A loop histidine marked the binding site on the target, an aldose epimerase family protein from Blautia. Loops and a helix of the starting design, a 79-residue minibinder, converged on it.

Target sequence: MDSFRDFRRQECSYFFKDQPDGENGFPGEFNVSVTYEMTEENELRIVYGGVCDQTTIANMTNHSYFNLAGEGSGSAMDQYLTIHAEQYTPVGEGSIPLGENAAVEGTPMDFRKAHKIGDEIEADFEQLRITGGYDHNYVTDGYNKASIREIAEAWSEKTGIQMNVLTDCPCVQFYAANFVDQEHGKNGHVYNKREAFCLETQVEPNAVNVENFHSPILEAGERYYSETIYRFSVKK

Starting binder sequence: MSKRKTLTPKYKNKPLFNPKNNVEAARKFFKEEGYSEEEFEKWLKLSKKLQKELDKELMEFVEENGLDPVFLGTDDYLQ

Structure prediction before any mutation:
Amino acid sequence: MDSFRDFRRQECSYFFKDQPDGENGFPGEFNVSVTYEMTEENELRIVYGGVCDQTTIANMTNHSYFNLAGEGSGSAMDQYLTIHAEQYTPVGEGSIPLGENAAVEGTPMDFRKAHKIGDEIEADFEQLRITGGYDHNYVTDGYNKASIREIAEAWSEKTGIQMNVLTDCPCVQFYAANFVDQEHGKNGHVYNKREAFCLETQVEPNAVNVENFHSPILEAGERYYSETIYRFSVKK
Amino acid sequence: MSKRKTLTPKYKNKPLFNPKNNVEAARKFFKEEGYSEEEFEKWLKLSKKLQKELDKELMEFVEENGLDPVFLGTDDYLQ
Repeated sequence: MDSFRDFRRQECSYFFKDQPDGENGFPGEFNVSVTYEMTEENELRIVYGGVCDQTTIANMTNHSYFNLAGEGSGSAMDQYLTIHAEQYTPVGEGSIPLGENAAVEGTPMDFRKAHKIGDEIEADFEQLRITGGYDHNYVTDGYNKASIREIAEAWSEKTGIQMNVLTDCPCVQFYAANFVDQEHGKNGHVYNKREAFCLETQVEPNAVNVENFHSPILEAGERYYSETIYRFSVKK
Repeated sequence: MSKRKTLTPKYKNKPLFNPKNNVEAARKFFKEEGYSEEEFEKWLKLSKKLQKELDKELMEFVEENGLDPVFLGTDDYLQ
């Protein structure tokens, strides 16, 4: 084996059913699968699958924290971000979606043209005040249930590392680690506010009861499927 | 095989479902679908447990496969 990382794939399956006294019982029978794969193209590929014999809610995502300048490098706010989304989901107090999607154009929420995460994170804008920085759902362009497409890119000038995000999900949550405060992480590093960010693929939060949002309802016998790819490369 | 580092992360992290929003909306949906409050609470507990397990498995997978420098963790490692 040379000095490059090995290709790896891991599949996990979970079976849940209603049990008379089961503390982890589920109404009905629910089968969930997840596949994690590191591809030869330096991709972290995540595939969720599921089926339930009763109608339920399914909106599986990952809560991955990234810093493209590397662990222990400090703030991630000088990293560049593009999100291919004309709309985002405004929230009220307590981060509860207001029940509508709004245009990003003309606001600090607009990442359609690449710029640093930190450029407008402190702007005098109600949505940024409510959440203490970015913590919002974006409705990505070109959604088609049948296809994976690129919805975001991020990169660090310090390392030249770029991450491209591809998904068949309609939305992505962008979170700038606003509520992380002096927490100890792996390798003994202490992490602070805004030393990472998340791009979590999903449907809109609170979507189950909002007619105009993408539905997280999984009908009995319907197959749930979602795929997300984080592709890493070095920017020239 | 493994270069796992055992740390106890204590980050305040974004919740899996945004429990305030999704929990009450899901409660309403399950009630309208005819589920009891007990059945909903079982679903909620299972959903949270499943997401924690998935986050843990993802972190272990990433550590074993070399994304450590740019992948800082998941809720289990940043909580």

All structures and binding effects described here came from computation, not experiment. Each candidate carried replacements in the binder and was compared with the baseline, the best design up to that point. Residues belong to the binder unless identified as the target's.

## Candidate 1: F71V and D75S

Loop residue F71 rested against target L44, S64 and F66, and loop residue D75 against target H63. Together, F71V and D75S likely made binding neither tighter nor looser. In a shifted pose, S75 had no steady partner, while V71 formed backbone hydrogen bonds with target Y65 and K186, possibly offsetting the lost packing.

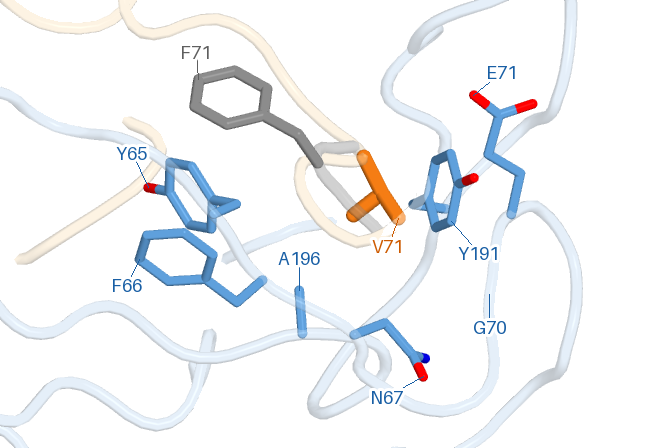
F71V is shown near target Y65, F66 and N67, with the old side chain gray, the new one orange and target residues blue. Each close-up shows one of several predicted models, with close polar atoms joined by dashes; the discussion ignores those that don't recur across predictions.

## Candidate 2: K14N and K28S

Loop residue K14 lay against target Y175, and K28 in helix 1 grazed target N209. K14N with K28S was predicted to be neutral for binding. The binder shifted and neither new residue kept a steady contact, suggesting that these lysines contributed little.

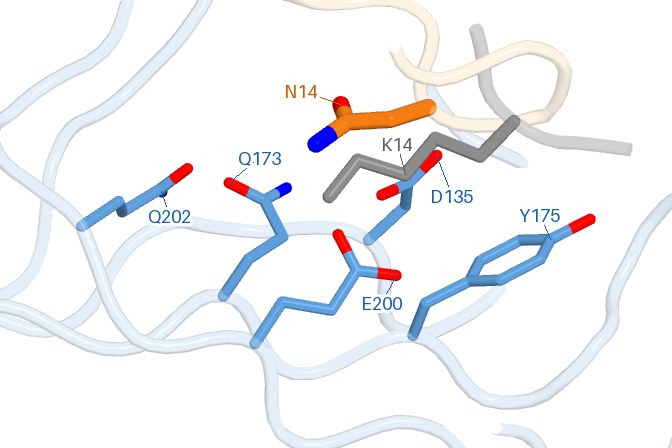
K14N is shown with target Q173, Y175 and E200.

## Candidate 3: E33D and L67F

E33 in helix 1 scarcely reached target T55, whereas loop residue L67 nestled among target M38, L44 and F232. Modelling suggested that E33D with L67F severely hindered recognition of the target. The binder could not be placed reliably. A rigid ring may have fitted the hydrophobic patch poorly, although E33D could also have contributed.

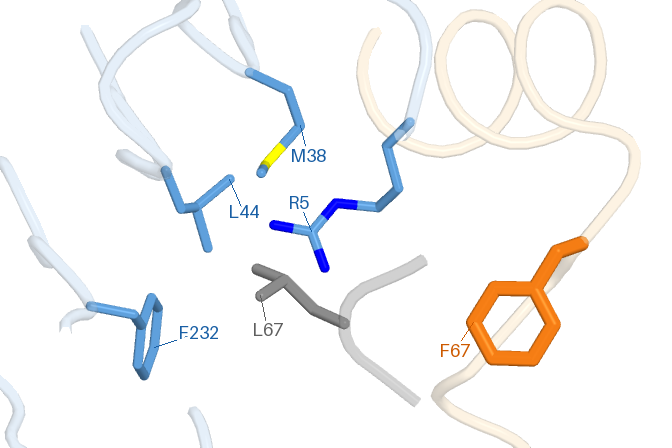
L67F, overlaid on the earlier pose, is shown with target M38, L44 and F232.

## Candidate 4: L58V

L58 in helix 2 contacted target Y36, L44, I46 and N62. When L58V was compared with the baseline, predicted binding heavily favored the baseline. No dependable pose emerged. Valine, shorter and less suited to helices, probably could not fill this largely hydrophobic site as leucine did.

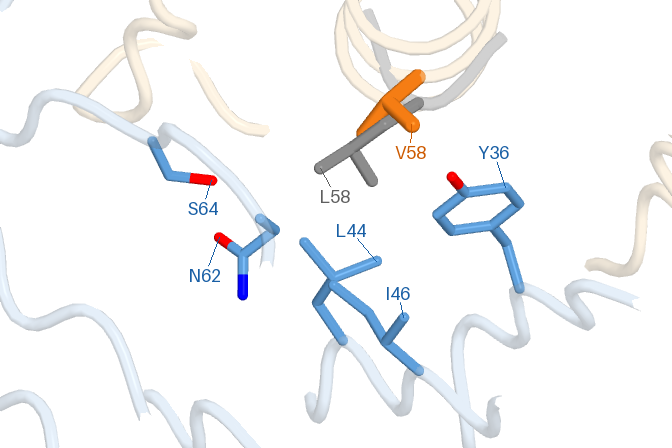
L58V is shown with target Y36, L44 and I46.

## Candidate 5: K14Y and V70I

K14 touched target Y175, while loop residue V70 met target L68 and F232 and bonded to the backbone of target N67. K14Y with V70I increased predicted binding, and both were carried forward. In an adjusted pose, Y14 lay against target F26, and I70 kept valine's contacts while also reaching target I161. Fuller hydrophobic packing was a plausible cause, but neither replacement was tested alone.

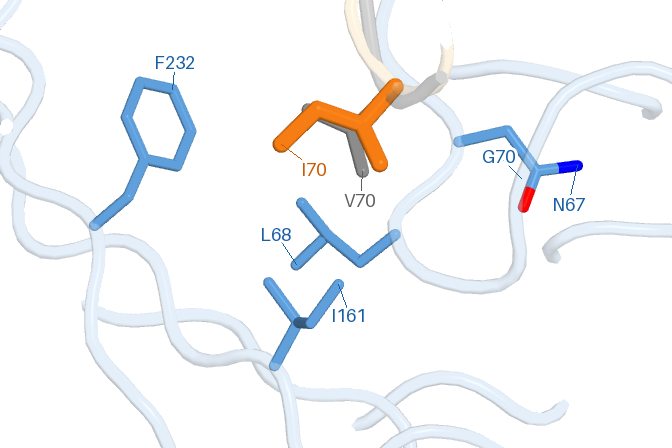
V70I is shown with target L68, I161 and F232.

## Candidate 6: L67Y

L67 still occupied the patch formed by target M38, L44 and F232. L67Y made computed binding much weaker. The pose moved, and Y67 instead touched target K186 and hydrogen-bonded to target N187, while N18 and Q51 lost interactions with target H63. The patch apparently could not accommodate a large ring with a polar tip.

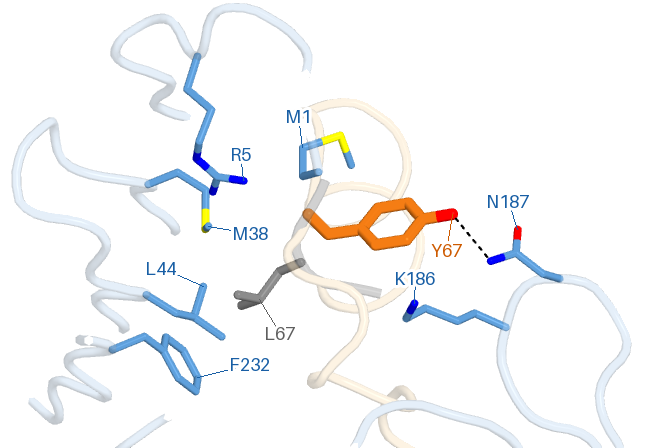
L67Y is shown with target M38, L44, K186, N187 and F232.

## Candidate 7: K10H and L67F

K10 in strand 1 leaned on target Y14, and L67 on target M38, L44 and F232. K10H with L67F likely produced a far looser binder. Its position on the target was uncertain. K10H could not be ruled out as a cause, but every aromatic replacement at position 67 had now accompanied a large predicted loss.

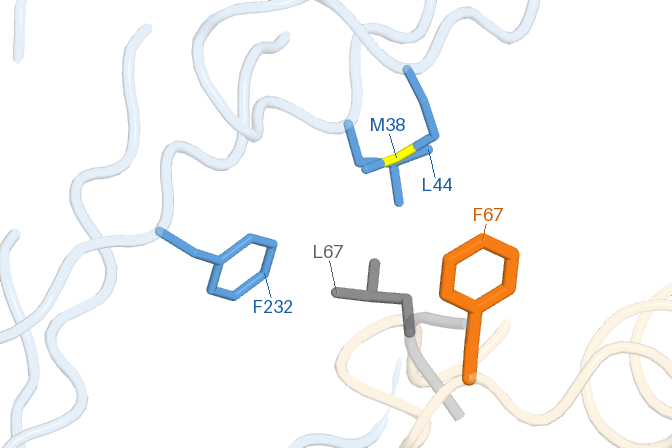
L67F, overlaid on the earlier pose, is shown beside target M38, L44 and F232.

## Candidate 8: Y14F and F17Y

In the loop after strand 1, Y14 contacted target F26, and F17 contacted target I57 and N59. Y14F with F17Y was predicted to have no net effect on binding. F14 only brushed target F30, while Y17 kept the earlier partners and added target A58. Either the hydroxyl groups mattered little or their effects cancelled.

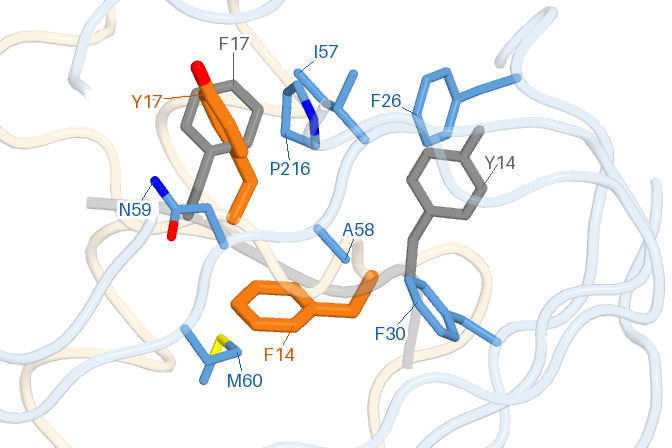
Y14F and F17Y are shown with target F26, F30, I57, A58 and N59.

## Candidate 9: F30V and L67M

F30 in helix 1 rested on target F26, and L67 on target M38, L44 and F232. Modelling suggested that F30V with L67M hindered recognition. Both new residues kept the same partners, so the contacts did not explain the loss. Valine's smaller surface or methionine's flexibility may have been responsible.

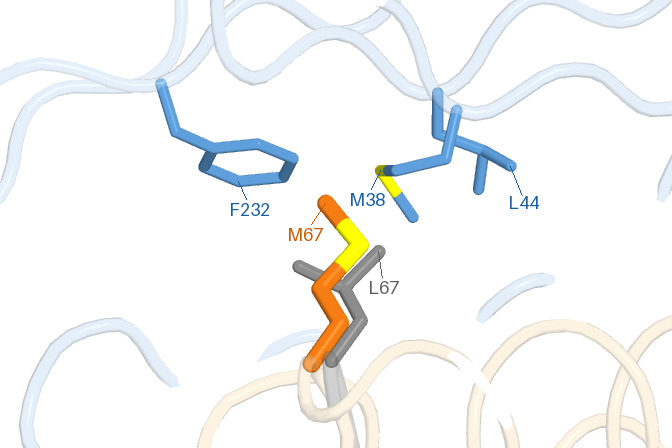
L67M is shown with target M38, L44 and F232.

## Candidate 10: K10R

K10 lay against target Y14. K10R tied with the baseline in predicted binding. R10 only skimmed target N31, and elsewhere K20 gained a salt bridge with target E200. With the positive charge conserved, the lysine's particular packing appeared dispensable.

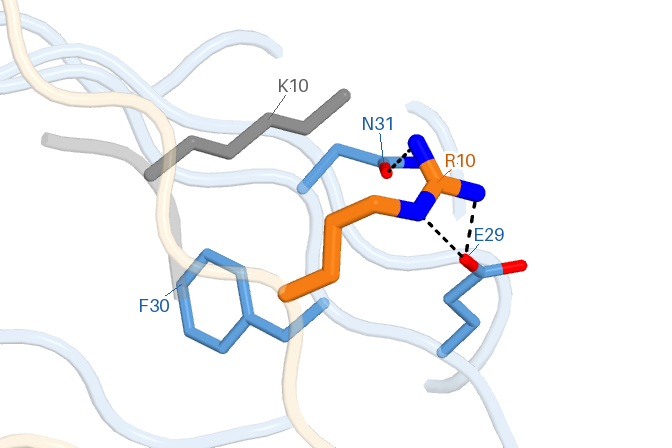
K10R is shown with target E29, F30 and N31, with the old binder overlaid on the new pose.

## Candidate 11: F61L and D75T

F61 in helix 2 covered target Y36, E37, M38 and L44, while D75 touched target H63 and hydrogen-bonded to target Y65. The computed change in binding for F61L with D75T was negligible. L61 kept those partners except target L44, and T75 made only glancing contact. Leucine probably preserved enough of the hydrophobic cover.

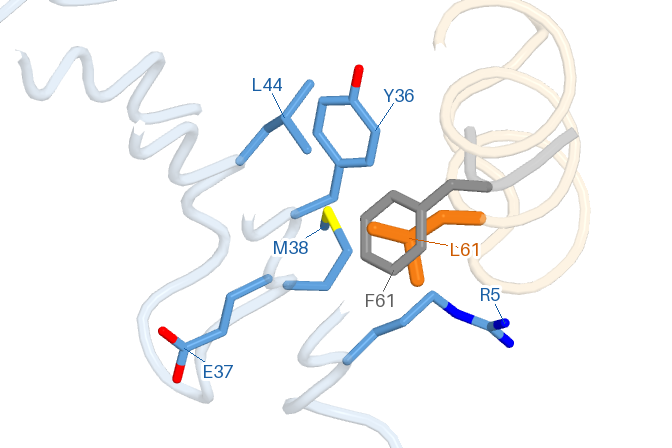
F61L is shown with target Y36, E37, M38 and L44.

## Candidate 12: N13F and F29E

Loop residue N13 grazed target F30, and F29 in helix 1 sat against target T55, T56, I57 and V208. N13F with F29E made predicted binding weaker. In a shifted pose, F13 gained no firm contact, and E29 retained only target I57 and V208. Placing a charge against these nonpolar side chains was a likely cost, though N13F may have added to it.

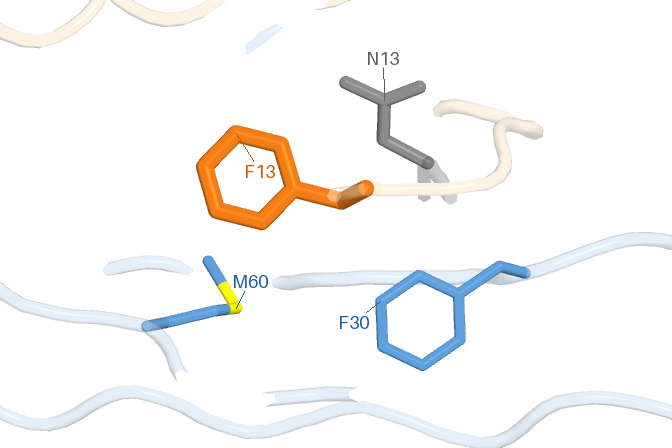
N13F is shown with target F30 and M60, with the old binder overlaid on the new pose.

## Candidate 13: N18D and N22D

In the loop before helix 1, N18 hydrogen-bonded to target H63, and N22 to the backbone of target N206. N18D with N22D likely gave a tighter binder, which became the baseline. D18 kept the histidine bond, touched target T61 and formed a backbone hydrogen bond with target N59. D22 stayed against target N206 without its hydrogen bond, and K20 gained a salt bridge with target E200. A carboxylate may have been a better acceptor for the histidine, but the two replacements were not separated.

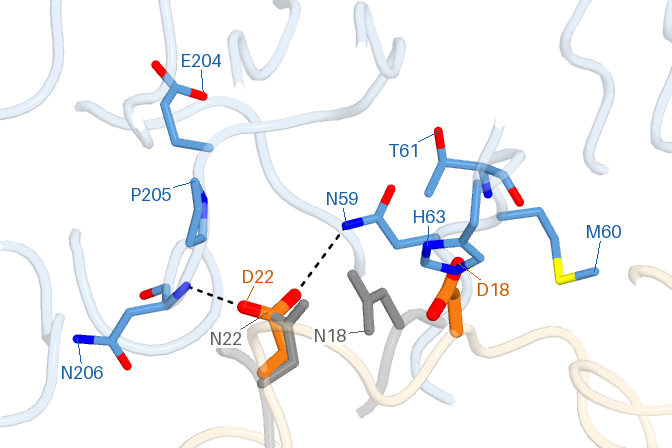
N18D and N22D are shown with target N59, T61, H63 and N206.

## Candidate 14: E57R and I70L

E57 in helix 2 hardly reached target Y36, while I70 fitted against target L68, I161 and F232. E57R with I70L was predicted to be highly detrimental to binding. L70 kept isoleucine's partners and R57 met target Y14, but the pose shifted, and K3 and R4 lost contacts with target T35, E37 and M38. Either the charge reversal or the altered branching may have unsettled the binder's placement.

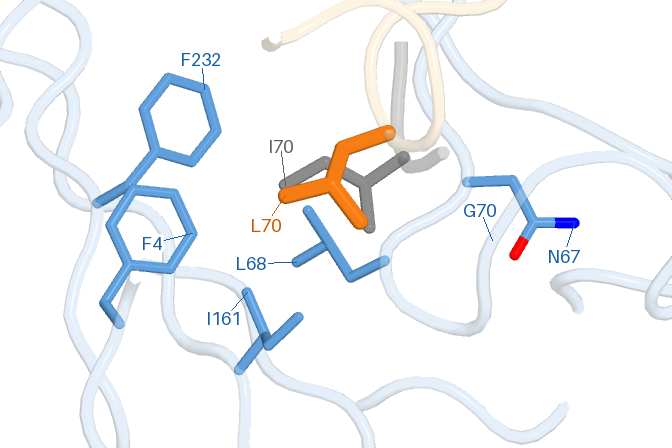
I70L is shown with target L68, I161 and F232.

## Candidate 15: P9L

P9 in strand 1 made only marginal contact with target K17. Modelling suggested that P9L enhanced recognition, and it entered the baseline. L9 packed against target F15 and formed a backbone hydrogen bond with target V34. The strand pairing also changed register: K5 exchanged target Y36 for target M38, L7 paired with target Y36, and T8 hydrogen-bonded to target T35. Proline lacks a backbone amide hydrogen, so leucine probably allowed more regular pairing while adding hydrophobic contact.

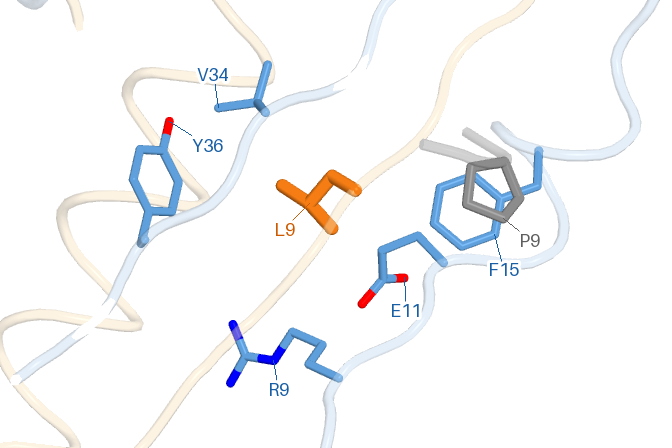
P9L is shown with target F15, V34 and Y36, with the old binder overlaid on the new pose.

## Candidate 16: N13L and K20R

N13 now hydrogen-bonded to the backbones of target Q19 and F30, while loop residue K20 touched target H63 and formed a salt bridge with target E200. Against N13L with K20R, the baseline held a large advantage in predicted binding. L13 kept only the bond to target F30, whereas R20 retained the salt bridge and hydrogen-bonded to target H63. Between them, L16 lost contact with target G50, A58 and Y224. A nonpolar residue at 13 or a bulkier one at 20 may have distorted the loop.

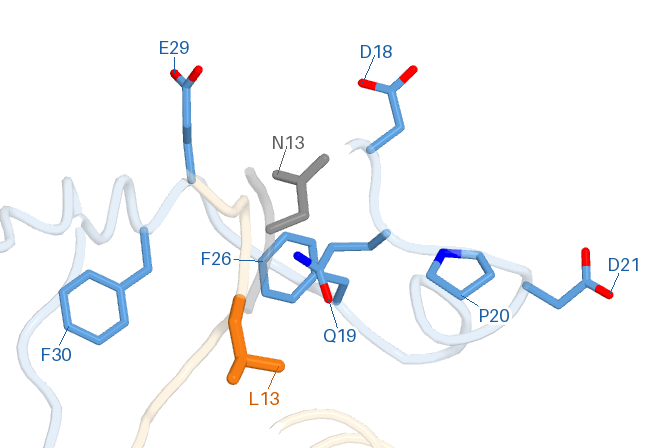
N13L is shown with target Q19, F26 and F30.

## Candidate 17: L54E

L54 in helix 2 rested on target V34, and its backbone hydrogen-bonded to target Y36. L54E decreased computed binding. E54 still touched target V34 and bonded to target Y36, but elsewhere R4 lost its salt bridge with target E37, and N21 its hydrogen bonds to target N59. The cost of partly burying a charge beside a valine probably outweighed any polar gain.

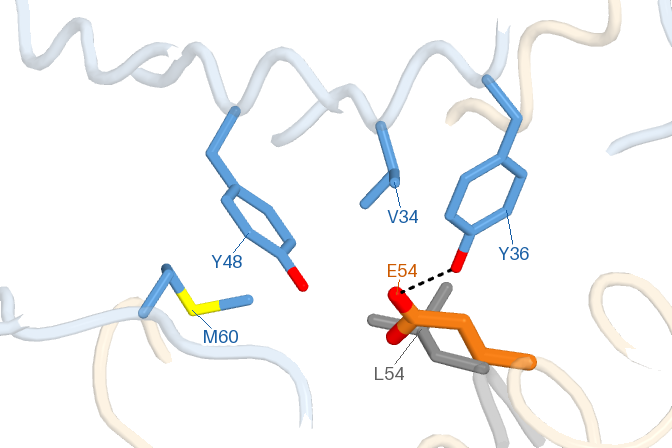
L54E is shown with target V34, Y36, Y48 and M60.

## Candidate 18: N13E and Y35S

N13 bonded to target Q19 and F30, while Y35, in the loop between the helices, touched target P27 and hydrogen-bonded to target Q54. N13E with Y35S left predicted binding essentially unchanged. The pose shifted and S35 had no lasting contact, but the backbones of E13 and Y11 bonded to target N31, which may have compensated.

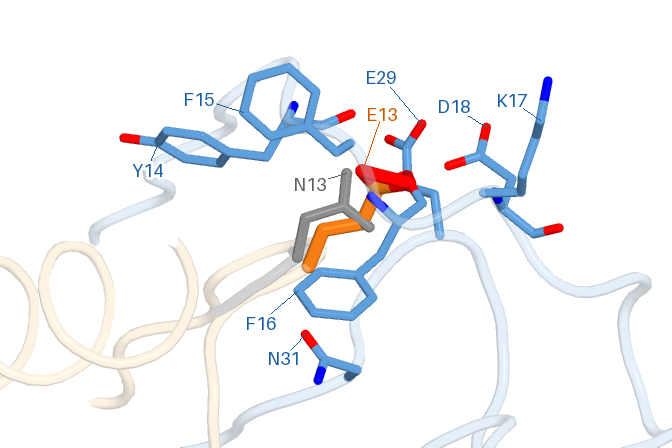
N13E is shown with target K17, D18, E29 and N31.

## Final design and preferences of the target

The best design was candidate 15, which carried P9L, K14Y, N18D, N22D and V70I. It was predicted to bind far better than the starting design, and its interface was modelled with confidence.

Final binder sequence: MSKRKTLTLKYKNYPLFDPKNDVEAARKFFKEEGYSEEEFEKWLKLSKKLQKELDKELMEFVEENGLDPIFLGTDDYLQ

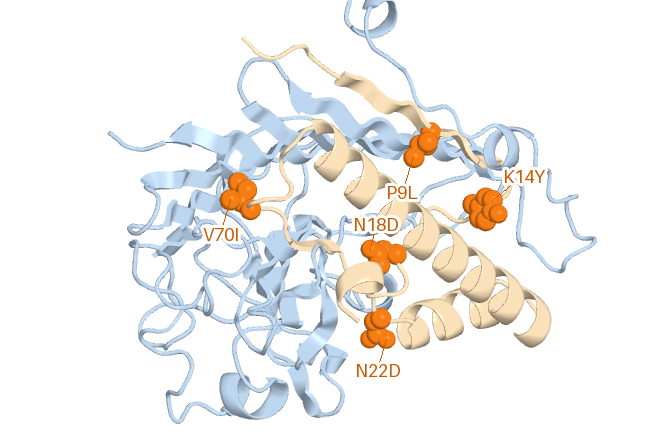
The final complex is shown with the target pale blue, the binder pale orange and side chains that differ from the start as orange spheres.

The predictions favored a binder that paired with the target's backbone, through strand 1 along target V32 to M38 and through positions 69 to 73 along target Y65, N67 and E71. Leucine suited position 9 better than proline did. Around target H63 and E200, the preferred loop was polar, with aspartate at 18, introduced alongside aspartate at 22, and lysine at 20.

The hydrophobic surface around target L44 and F232 favored closely fitted aliphatic side chains: leucine at 58 and 67 and, on evidence from paired replacements, isoleucine at 70. Leucine at 54 and, less certainly, phenylalanine at 29 were preferred to glutamate. Positions 10, 14, 17, 28, 35, 61, 71 and 75 each tolerated a replacement, mostly in pairs.

The predictions argued most directly against shortening residue 58 to valine, placing an aromatic ring at 67 or putting a negative charge at 54. Hydrophobic residues at 13, arginine at 20 or 57, valine at 30, methionine at 67 and leucine at 70 were also disfavored, although each was tested only alongside another replacement.